The target is a pectinesterase inhibitor domain-containing protein from rosids.

Target sequence: MATTVLKNATDNLNYIEGLIKQTPDPQQERALADCAELYIPVVKYVLPQAIEALSRGHYGFAKYNIADVGKQADNCEKGFSGSSAKSPLTDRNKLVRNLSDIVVAIINVLVKG

Starting nanobody, numbered sequentially along the chain: QVQLVESGGGSVQAGGSLRLSCAASGSTSGILSMGWYRQAPGKQRELVAAIYSLGSTSYADFVKGRFTISRDNAKNTVYLQMNSLKPEDTAVYYCKAFQSNFGSGFSAYDYWGQGTQVTVSS

Modelled complex:
């Protein structure tokens, strides 16, 4: 499940790149650039570290990092709130958030059991 | 590779003004934003202001209305005009450039200047 979060975060980053190259709108470019700055560390460092921690039984560290991924998806989405245009990333951010929440819930079951 | 050189820091009395400059050189294609961060002793580095490649700007809540970020594209230089300075603004100010190369496996580079000291006396 954590590798599914990584795949979706990676797909979002690819999608953000395409939008940055196409947009003429300065406000949308700002919000998209901010999202890239949030998602790149998630894909390159945060999720790989959490996946490694899960393999070693370090559930507290893994849970913290995966919850942080959900926060970054929310922060990306919030960056569009100053624009009259609807966020182009809403469904994609929601999916990353929901998958992150599912992984955290699974980790909580593992710790209790 | 991008190199950033800051200038314009120094000491000033409360209520005074300073103008910081950050000149970017090297391979500047793909810079999505440039901006200023600051770090006071014992505190985390925090965003002050950023300017994006299409010209929009972003400001931290604590500096809005007092500071203005601007850019001279011909010189690849970003400026921070700092007015109505307070002792709380005392910090090392760092220029940052965010360059992204999505086509190379999401390579991204945060380039930082060496920092310039701003000291505001009461």
């Amino acid at each position: 499940m954590a590798t599914t979060v990584l795949k979706n975060a990676t797909d979002n980053l690819n999608y953000i790149e395409g939008l940055i190259k196409q947009t003429p709108d300065p406000q949308q470019e700002r919000a998209l650039a901010d999202c890239a700055e949030l998602y790149i560390p998630v894909v390159k460092y945060v999720l790989p570290q959490a996946i490694e921690a899960l393999s070693r039984g370090h559930y507290g560290f893994a849970k913290y990092n995966i919850a942080d991924v959900g926060k970054q998806a929310d922060n990306c989405e919030k960056g569009f709130s100053g624009s009259s245009a609807k966020s182009p990333l809403t469904d994609r951010n929601k999916l990353v958030r929901n998958l992150s929440d599912i992984v955290v819930a699974i980790i909580n079951v593992l710790v209790k059991g | 590779q991008v190199q950033l050189v800051e200038s314009g820091g120094g000491s000033v009395q409360a209520g005074g003004s300073l103008r910081l400059s950050c000149a970017a050189s090297g391979s500047t294609s793909g810079i999505l934003s440039m901006g200023w961060y600051r770090q006071a002793p014992g505190k985390q580095r925090e965003l002050v202001a950023a300017i994006y490649s299409l010209g929009s700007t972003s400001y931290a809540d604590f500096v809005k209305g007092r500071f203005t970020i601007s850019r001279d594209n011909a010189k690849n230089t970003v400026y921070l005009q700092m007015n109505s300075l307070k002792p709380e603004d005392t910090a090392v100010y760092y220029c940052k450039a965010f360059q992204s190369n999505f086509g190379s496996g999401f390579s991204a580079y945060d380039y930082w200047g060496q920092g310039t000291q701003v000291t505001v006396s009461s």

All structures and binding effects here are computed predictions, not experimental measurements.

What does F106->Y do in the binder's CDR3?

Result: It underperforms the starting design in silico. F106 lies against the target's T10, L13 and N14. The added hydroxyl may suit that patch poorly, but the variant has no reliable pose to confirm this.

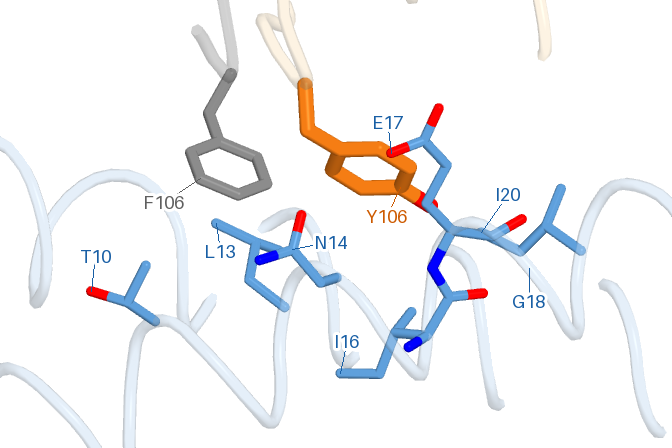
F106->Y near target T10, L13 and N14, with the old side chain gray, the new one orange and target residues blue. Throughout, dashed lines are the polar contacts of just the one model drawn; the description keeps to bonds found in a majority of the models.

How does F102->L/F106->T, both in CDR3, fare?

Result: By the model, it is less likely to bind than the starting design. F102 rests on the target's E17, I20 and A36. Replacing both rings with smaller side chains probably costs buried surface, though neither mutation can be blamed alone.

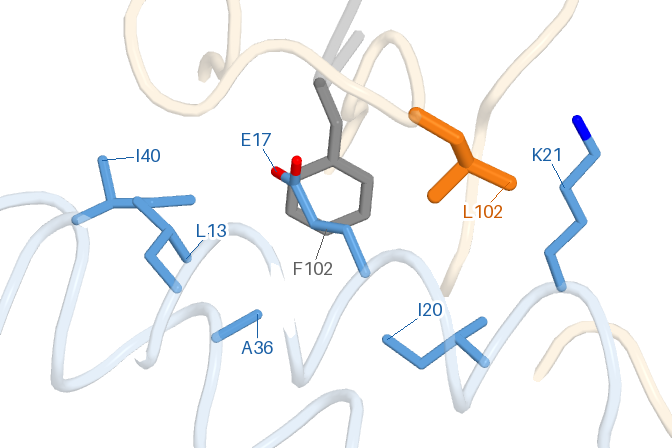
F102->L beside target E17, I20 and A36.

What about F102->R/F106->Y?

Result: The pair falls far below the starting design in silico. Since F106->Y alone loses less, arginine seems to add harm. It could pair with target E17, but its charge may be unwelcome beside the nonpolar I20 and A36.

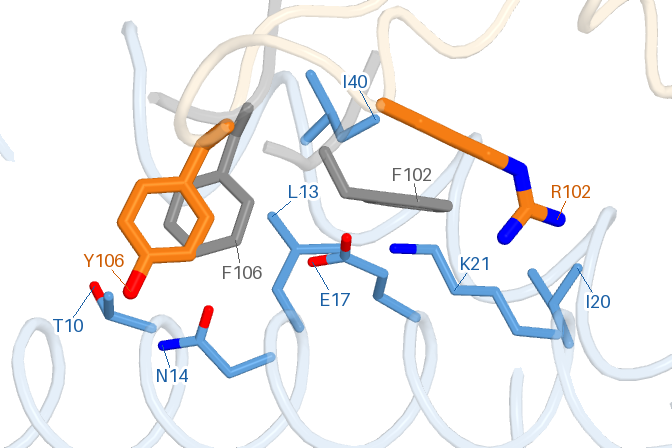
F102->R/F106->Y with target L13, N14, E17 and I20.

What comes of L32->I/D110->E, in CDR1 and CDR3?

Result: It outperforms the starting design in silico and becomes the best design so far. Binder residue 32 keeps its contact with target I20 and trades A33 for E29. E110, like the aspartate, sits near the similarly charged target E37.

Elsewhere, binder F98 gains target A33 and F102 gains K21, while binder Y52 stops packing on D34 and A108 leaves I40. The gain may come from this resettling, and cannot be assigned to either mutation.

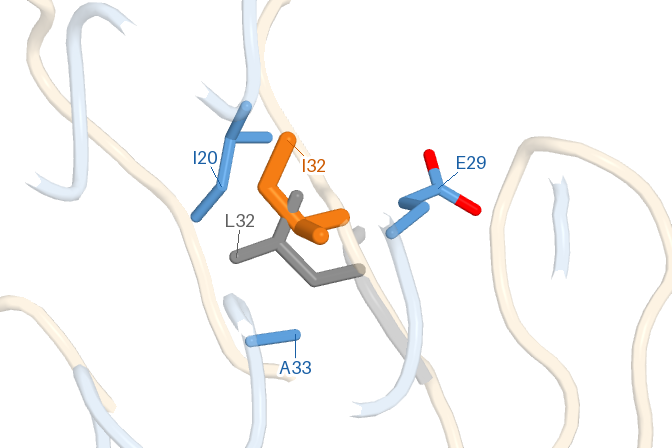
L32->I among target I20, E29 and A33.

What happens with Y52->R in CDR2?

Result: The variant is far less likely to bind than the best design so far, by the model. Y52 lies across the target's helical R30 and A33 and hydrogen-bonds to D34. Arginine might reach D34, but it gives up the ring and brings positive charge close to R30.

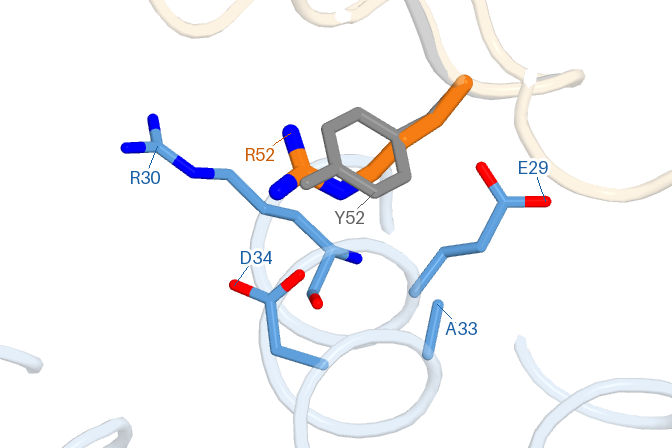
Y52->R facing target R30, A33 and D34.

How does I32->F/T57->K, in CDR1 and CDR2, compare?

Result: It underperforms the best design so far by a wide margin in silico. I32 fits against target I20 and E29, where a ring may be too bulky. T57 only grazes target R30, which could repel a lysine. Either could be responsible.

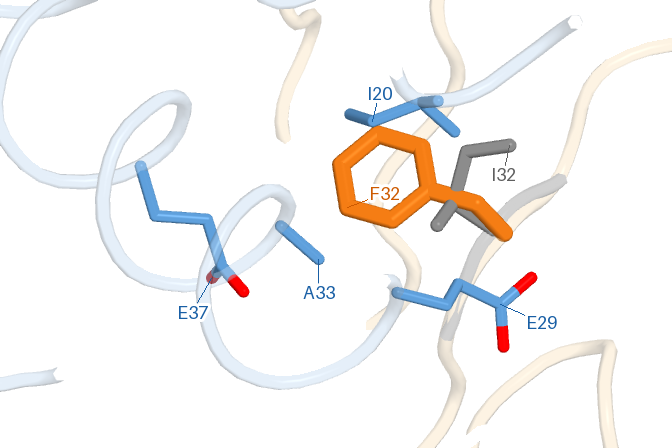
I32->F near target I20, E29 and A33.

What follows from K96->H at the base of CDR3?

Result: The model makes binding much less likely. K96 forms a salt bridge with E37 on a target helix. Histidine is shorter and mostly uncharged at neutral pH, so it probably cannot maintain that pairing.

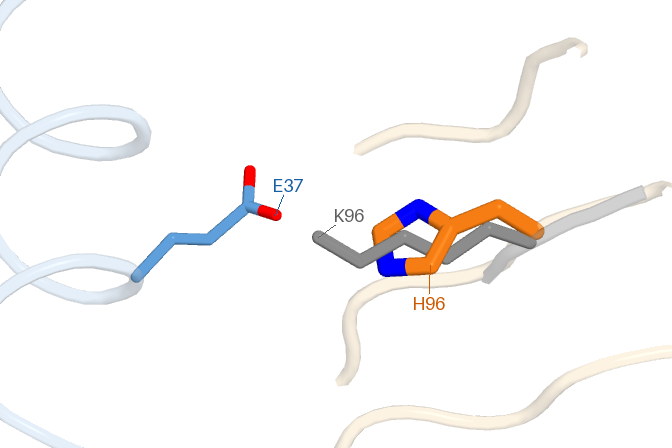
K96->H opposite target E37.

What is the effect of Y52->F/L54->D in CDR2?

Result: In silico, it heavily underperforms. Phenylalanine lacks the hydroxyl that Y52 can offer target D34. L54 nestles against the target's P24, in a loop, and P26 and E29, in the adjoining helix. Aspartate would put a negative charge beside those prolines and E29. Both changes are plausible causes.

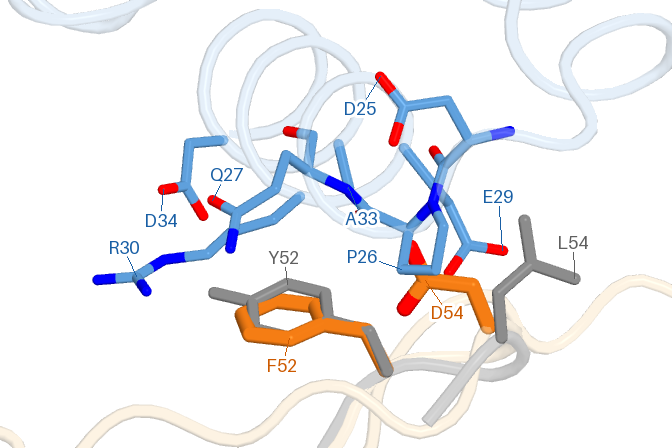
Y52->F/L54->D with target P26, E29, R30 and D34.

What does G105->T do in CDR3?

Result: This variant is far more likely to bind, by the model, and becomes the best design so far. Neither residue touches the target consistently, so direct contact does not explain the gain. However, binder F102 leaves target K21 and picks up the nonpolar L13, A36 and I40. Threonine allows fewer backbone shapes than glycine and may steady the loop in a better position.

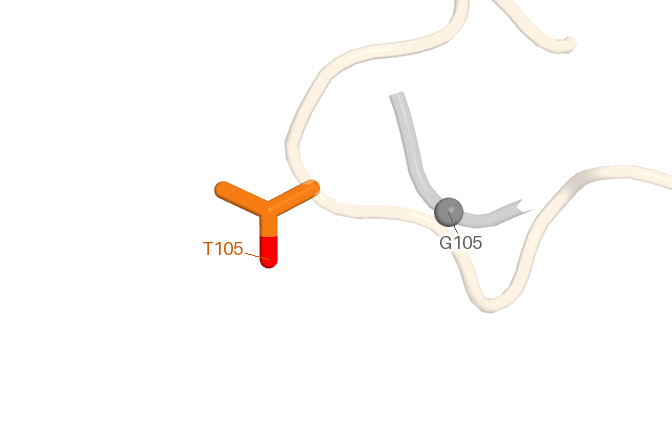
G105->T, with no target residue close enough to be drawn.

How does S58->L/F98->N, in CDR2 and CDR3, perform?

Result: It falls well short of the best design so far in silico. F98 covers the target's A33, A36, E37 and I40, a largely nonpolar helix face that a small, polar asparagine would probably leave exposed. S58 merely brushes target R30, and the leucine's share of the loss is unknown.

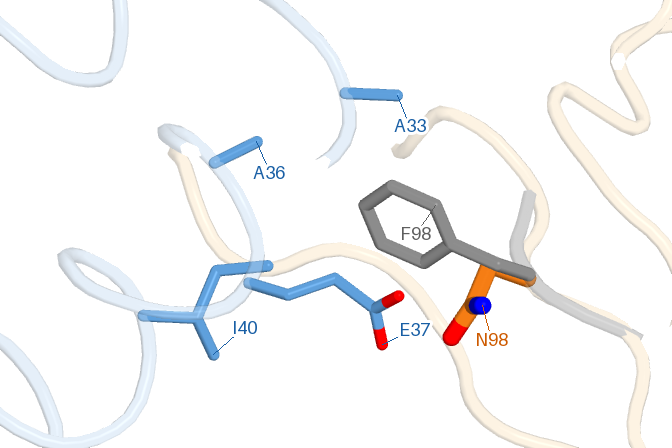
F98->N over target A33, A36, E37 and I40.

And F98->Y/F102->I, both in CDR3?

Result: The pair outperforms the best design so far in silico and takes its place. Y98 keeps the old ring's contacts, extends to target E17 and I20, and hydrogen-bonds to E17. I102 touches only E17, whereas F102 also reached L13, I20, A36 and I40. New hydrogen bonds join binder S33 to target E37 and the binder's A108 backbone to target K44.

The smaller isoleucine may make room for the tyrosine hydroxyl, but neither mutation is tested alone.

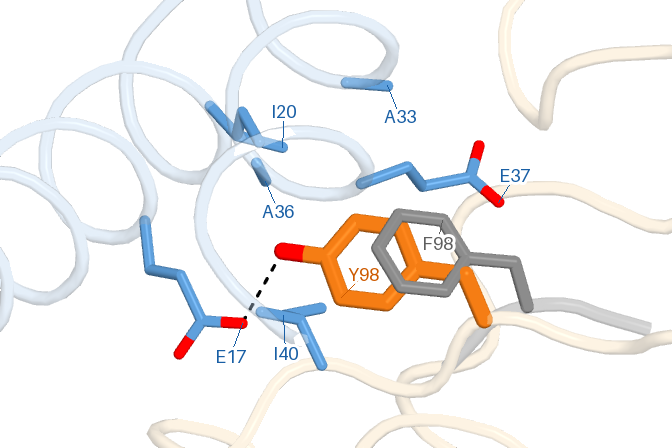
F98->Y among target E17, I20, A33, A36, E37 and I40.

What happens when E110->D restores the original residue?

Result: Binding becomes far less likely, by the model. E110 leans on target I40 despite the nearby negative charge of E37. Aspartate keeps the charge but is one carbon shorter, so reach appears to matter in this version of the design.

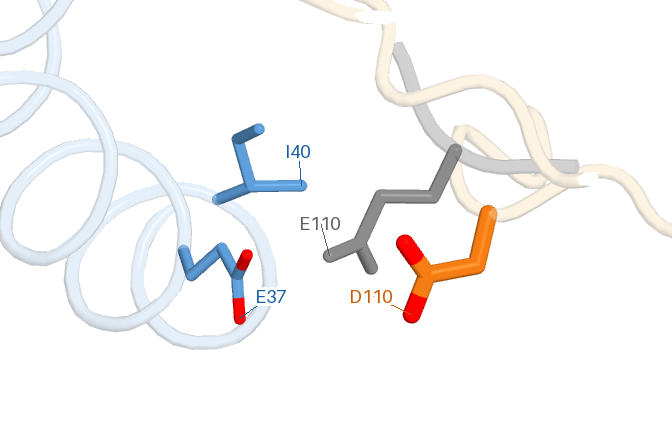
E110->D beside target E37 and I40.

How does Y98->W/S100->K fare in CDR3?

Result: It underperforms sharply in silico. Tryptophan removes the hydroxyl that can bond to target E17 and may crowd the space between I20 and I40. S100 has only glancing contact with E17, and any attraction a lysine adds there does not rescue the pair.

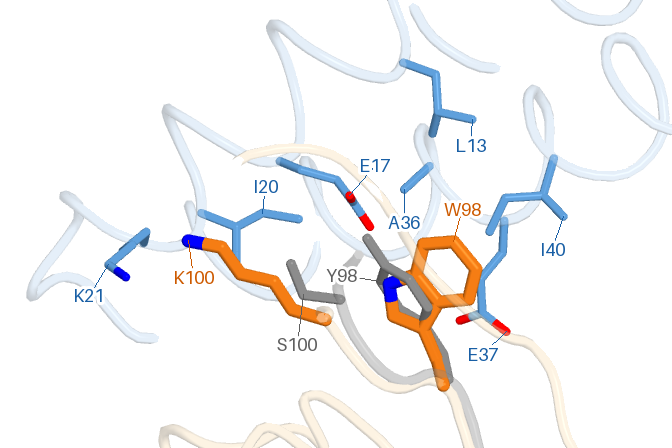
Y98->W/S100->K near target E17, I20 and I40.

What about S100->V by itself?

Result: By the model, it is much less likely to bind than the best design so far. The serine's faint contact with target E17 hardly explains this. A small polar residue may help CDR3 hold its shape.

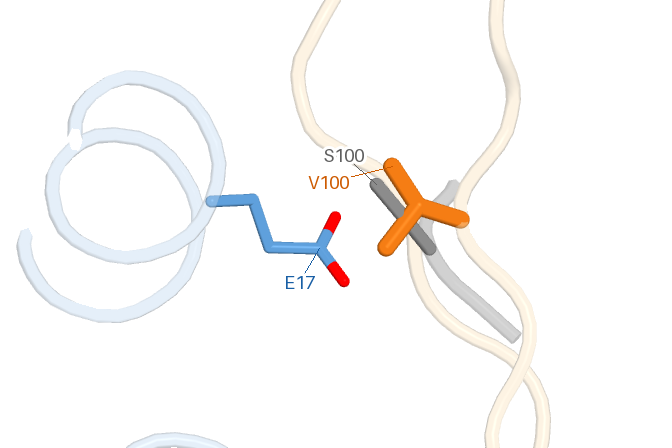
S100->V next to target E17.

What comes of L54->F/E110->H, in CDR2 and CDR3?

Result: The variant trails far behind the best design so far in silico. A ring may not fit where L54 meets target P24, P26 and E29. Histidine removes the like charge near target E37, but may also lose the glutamate's fit against I40. Their effects cannot be separated.

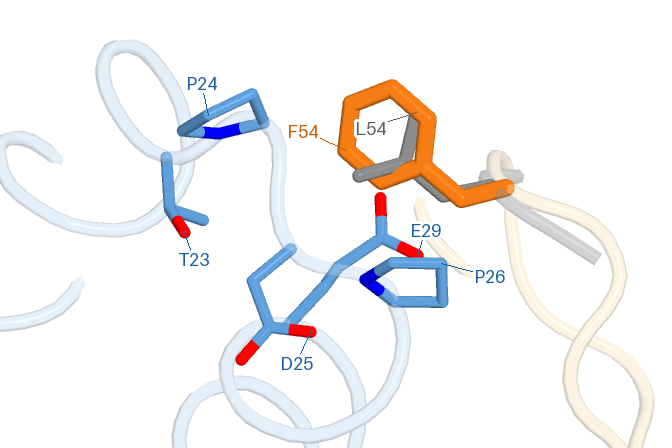
L54->F against target P24, P26 and E29.

How does Y52->Q/E110->V, in the same two loops, compare?

Result: The model finds it far less likely to bind. Glutamine can form hydrogen bonds but lacks the flat surface that Y52 lays on target R30, A33 and D34. Valine, although nonpolar, may be too short to reach target I40 as E110 does. Either may account for the loss.

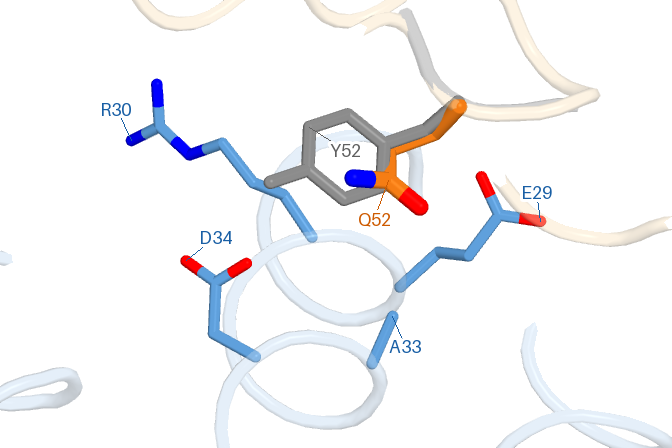
Y52->Q facing target R30, A33 and D34.

Which design comes out best overall, and what does this target want from a binder?

The best carries L32->I/F98->Y/F102->I/G105->T/D110->E. It has a confidently modelled interface and far outperforms the starting design in silico.

Final sequence: QVQLVESGGGSVQAGGSLRLSCAASGSTSGIISMGWYRQAPGKQRELVAAIYSLGSTSYADFVKGRFTISRDNAKNTVYLQMNSLKPEDTAVYYCKAYQSNIGSTFSAYEYWGQGTQVTVSS

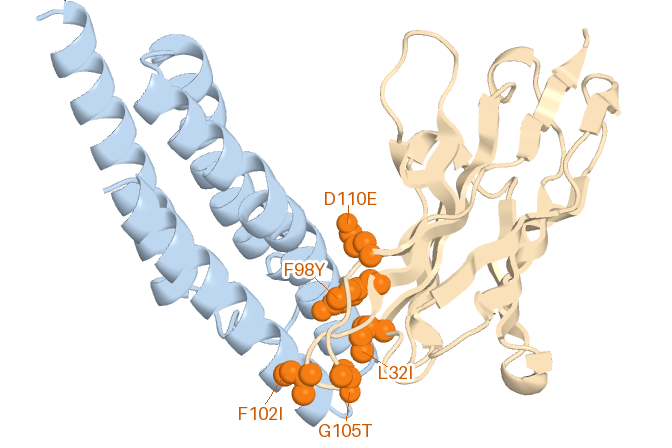
The final complex, with the target pale blue, the binder pale orange and side chains that differ from the start as orange spheres.

The predictions favor covering the target's nonpolar helical surface while hydrogen-bonding to the acidic residues around it. In CDR3, that means tyrosine at 98, spanning target I20, A33, A36 and I40 and bonding to E17, with isoleucine at 102 alongside. Binder Y109 also covers target L13, E17 and I40. Target E37 takes a salt bridge from binder K96 and a hydrogen bond from S33.

In CDR2, the model favors tyrosine at 52 for target R30, A33 and D34, and leucine at 54 for P24, P26 and E29, supported by hydrogen bonds from binder S53, S56 and T57. In CDR1, a medium-sized aliphatic residue at 32 suits target I20. Threonine at 105 and serine at 100 are preferred despite little or no contact, and glutamate at 110 is preferred despite its like-charged neighbor.

The predictions argue against shortening binder K96 or E110, swapping Y52 for arginine, or putting valine at 100. Larger rings at 32, 54 and 98 also look unfavorable, though each was tried only alongside another mutation.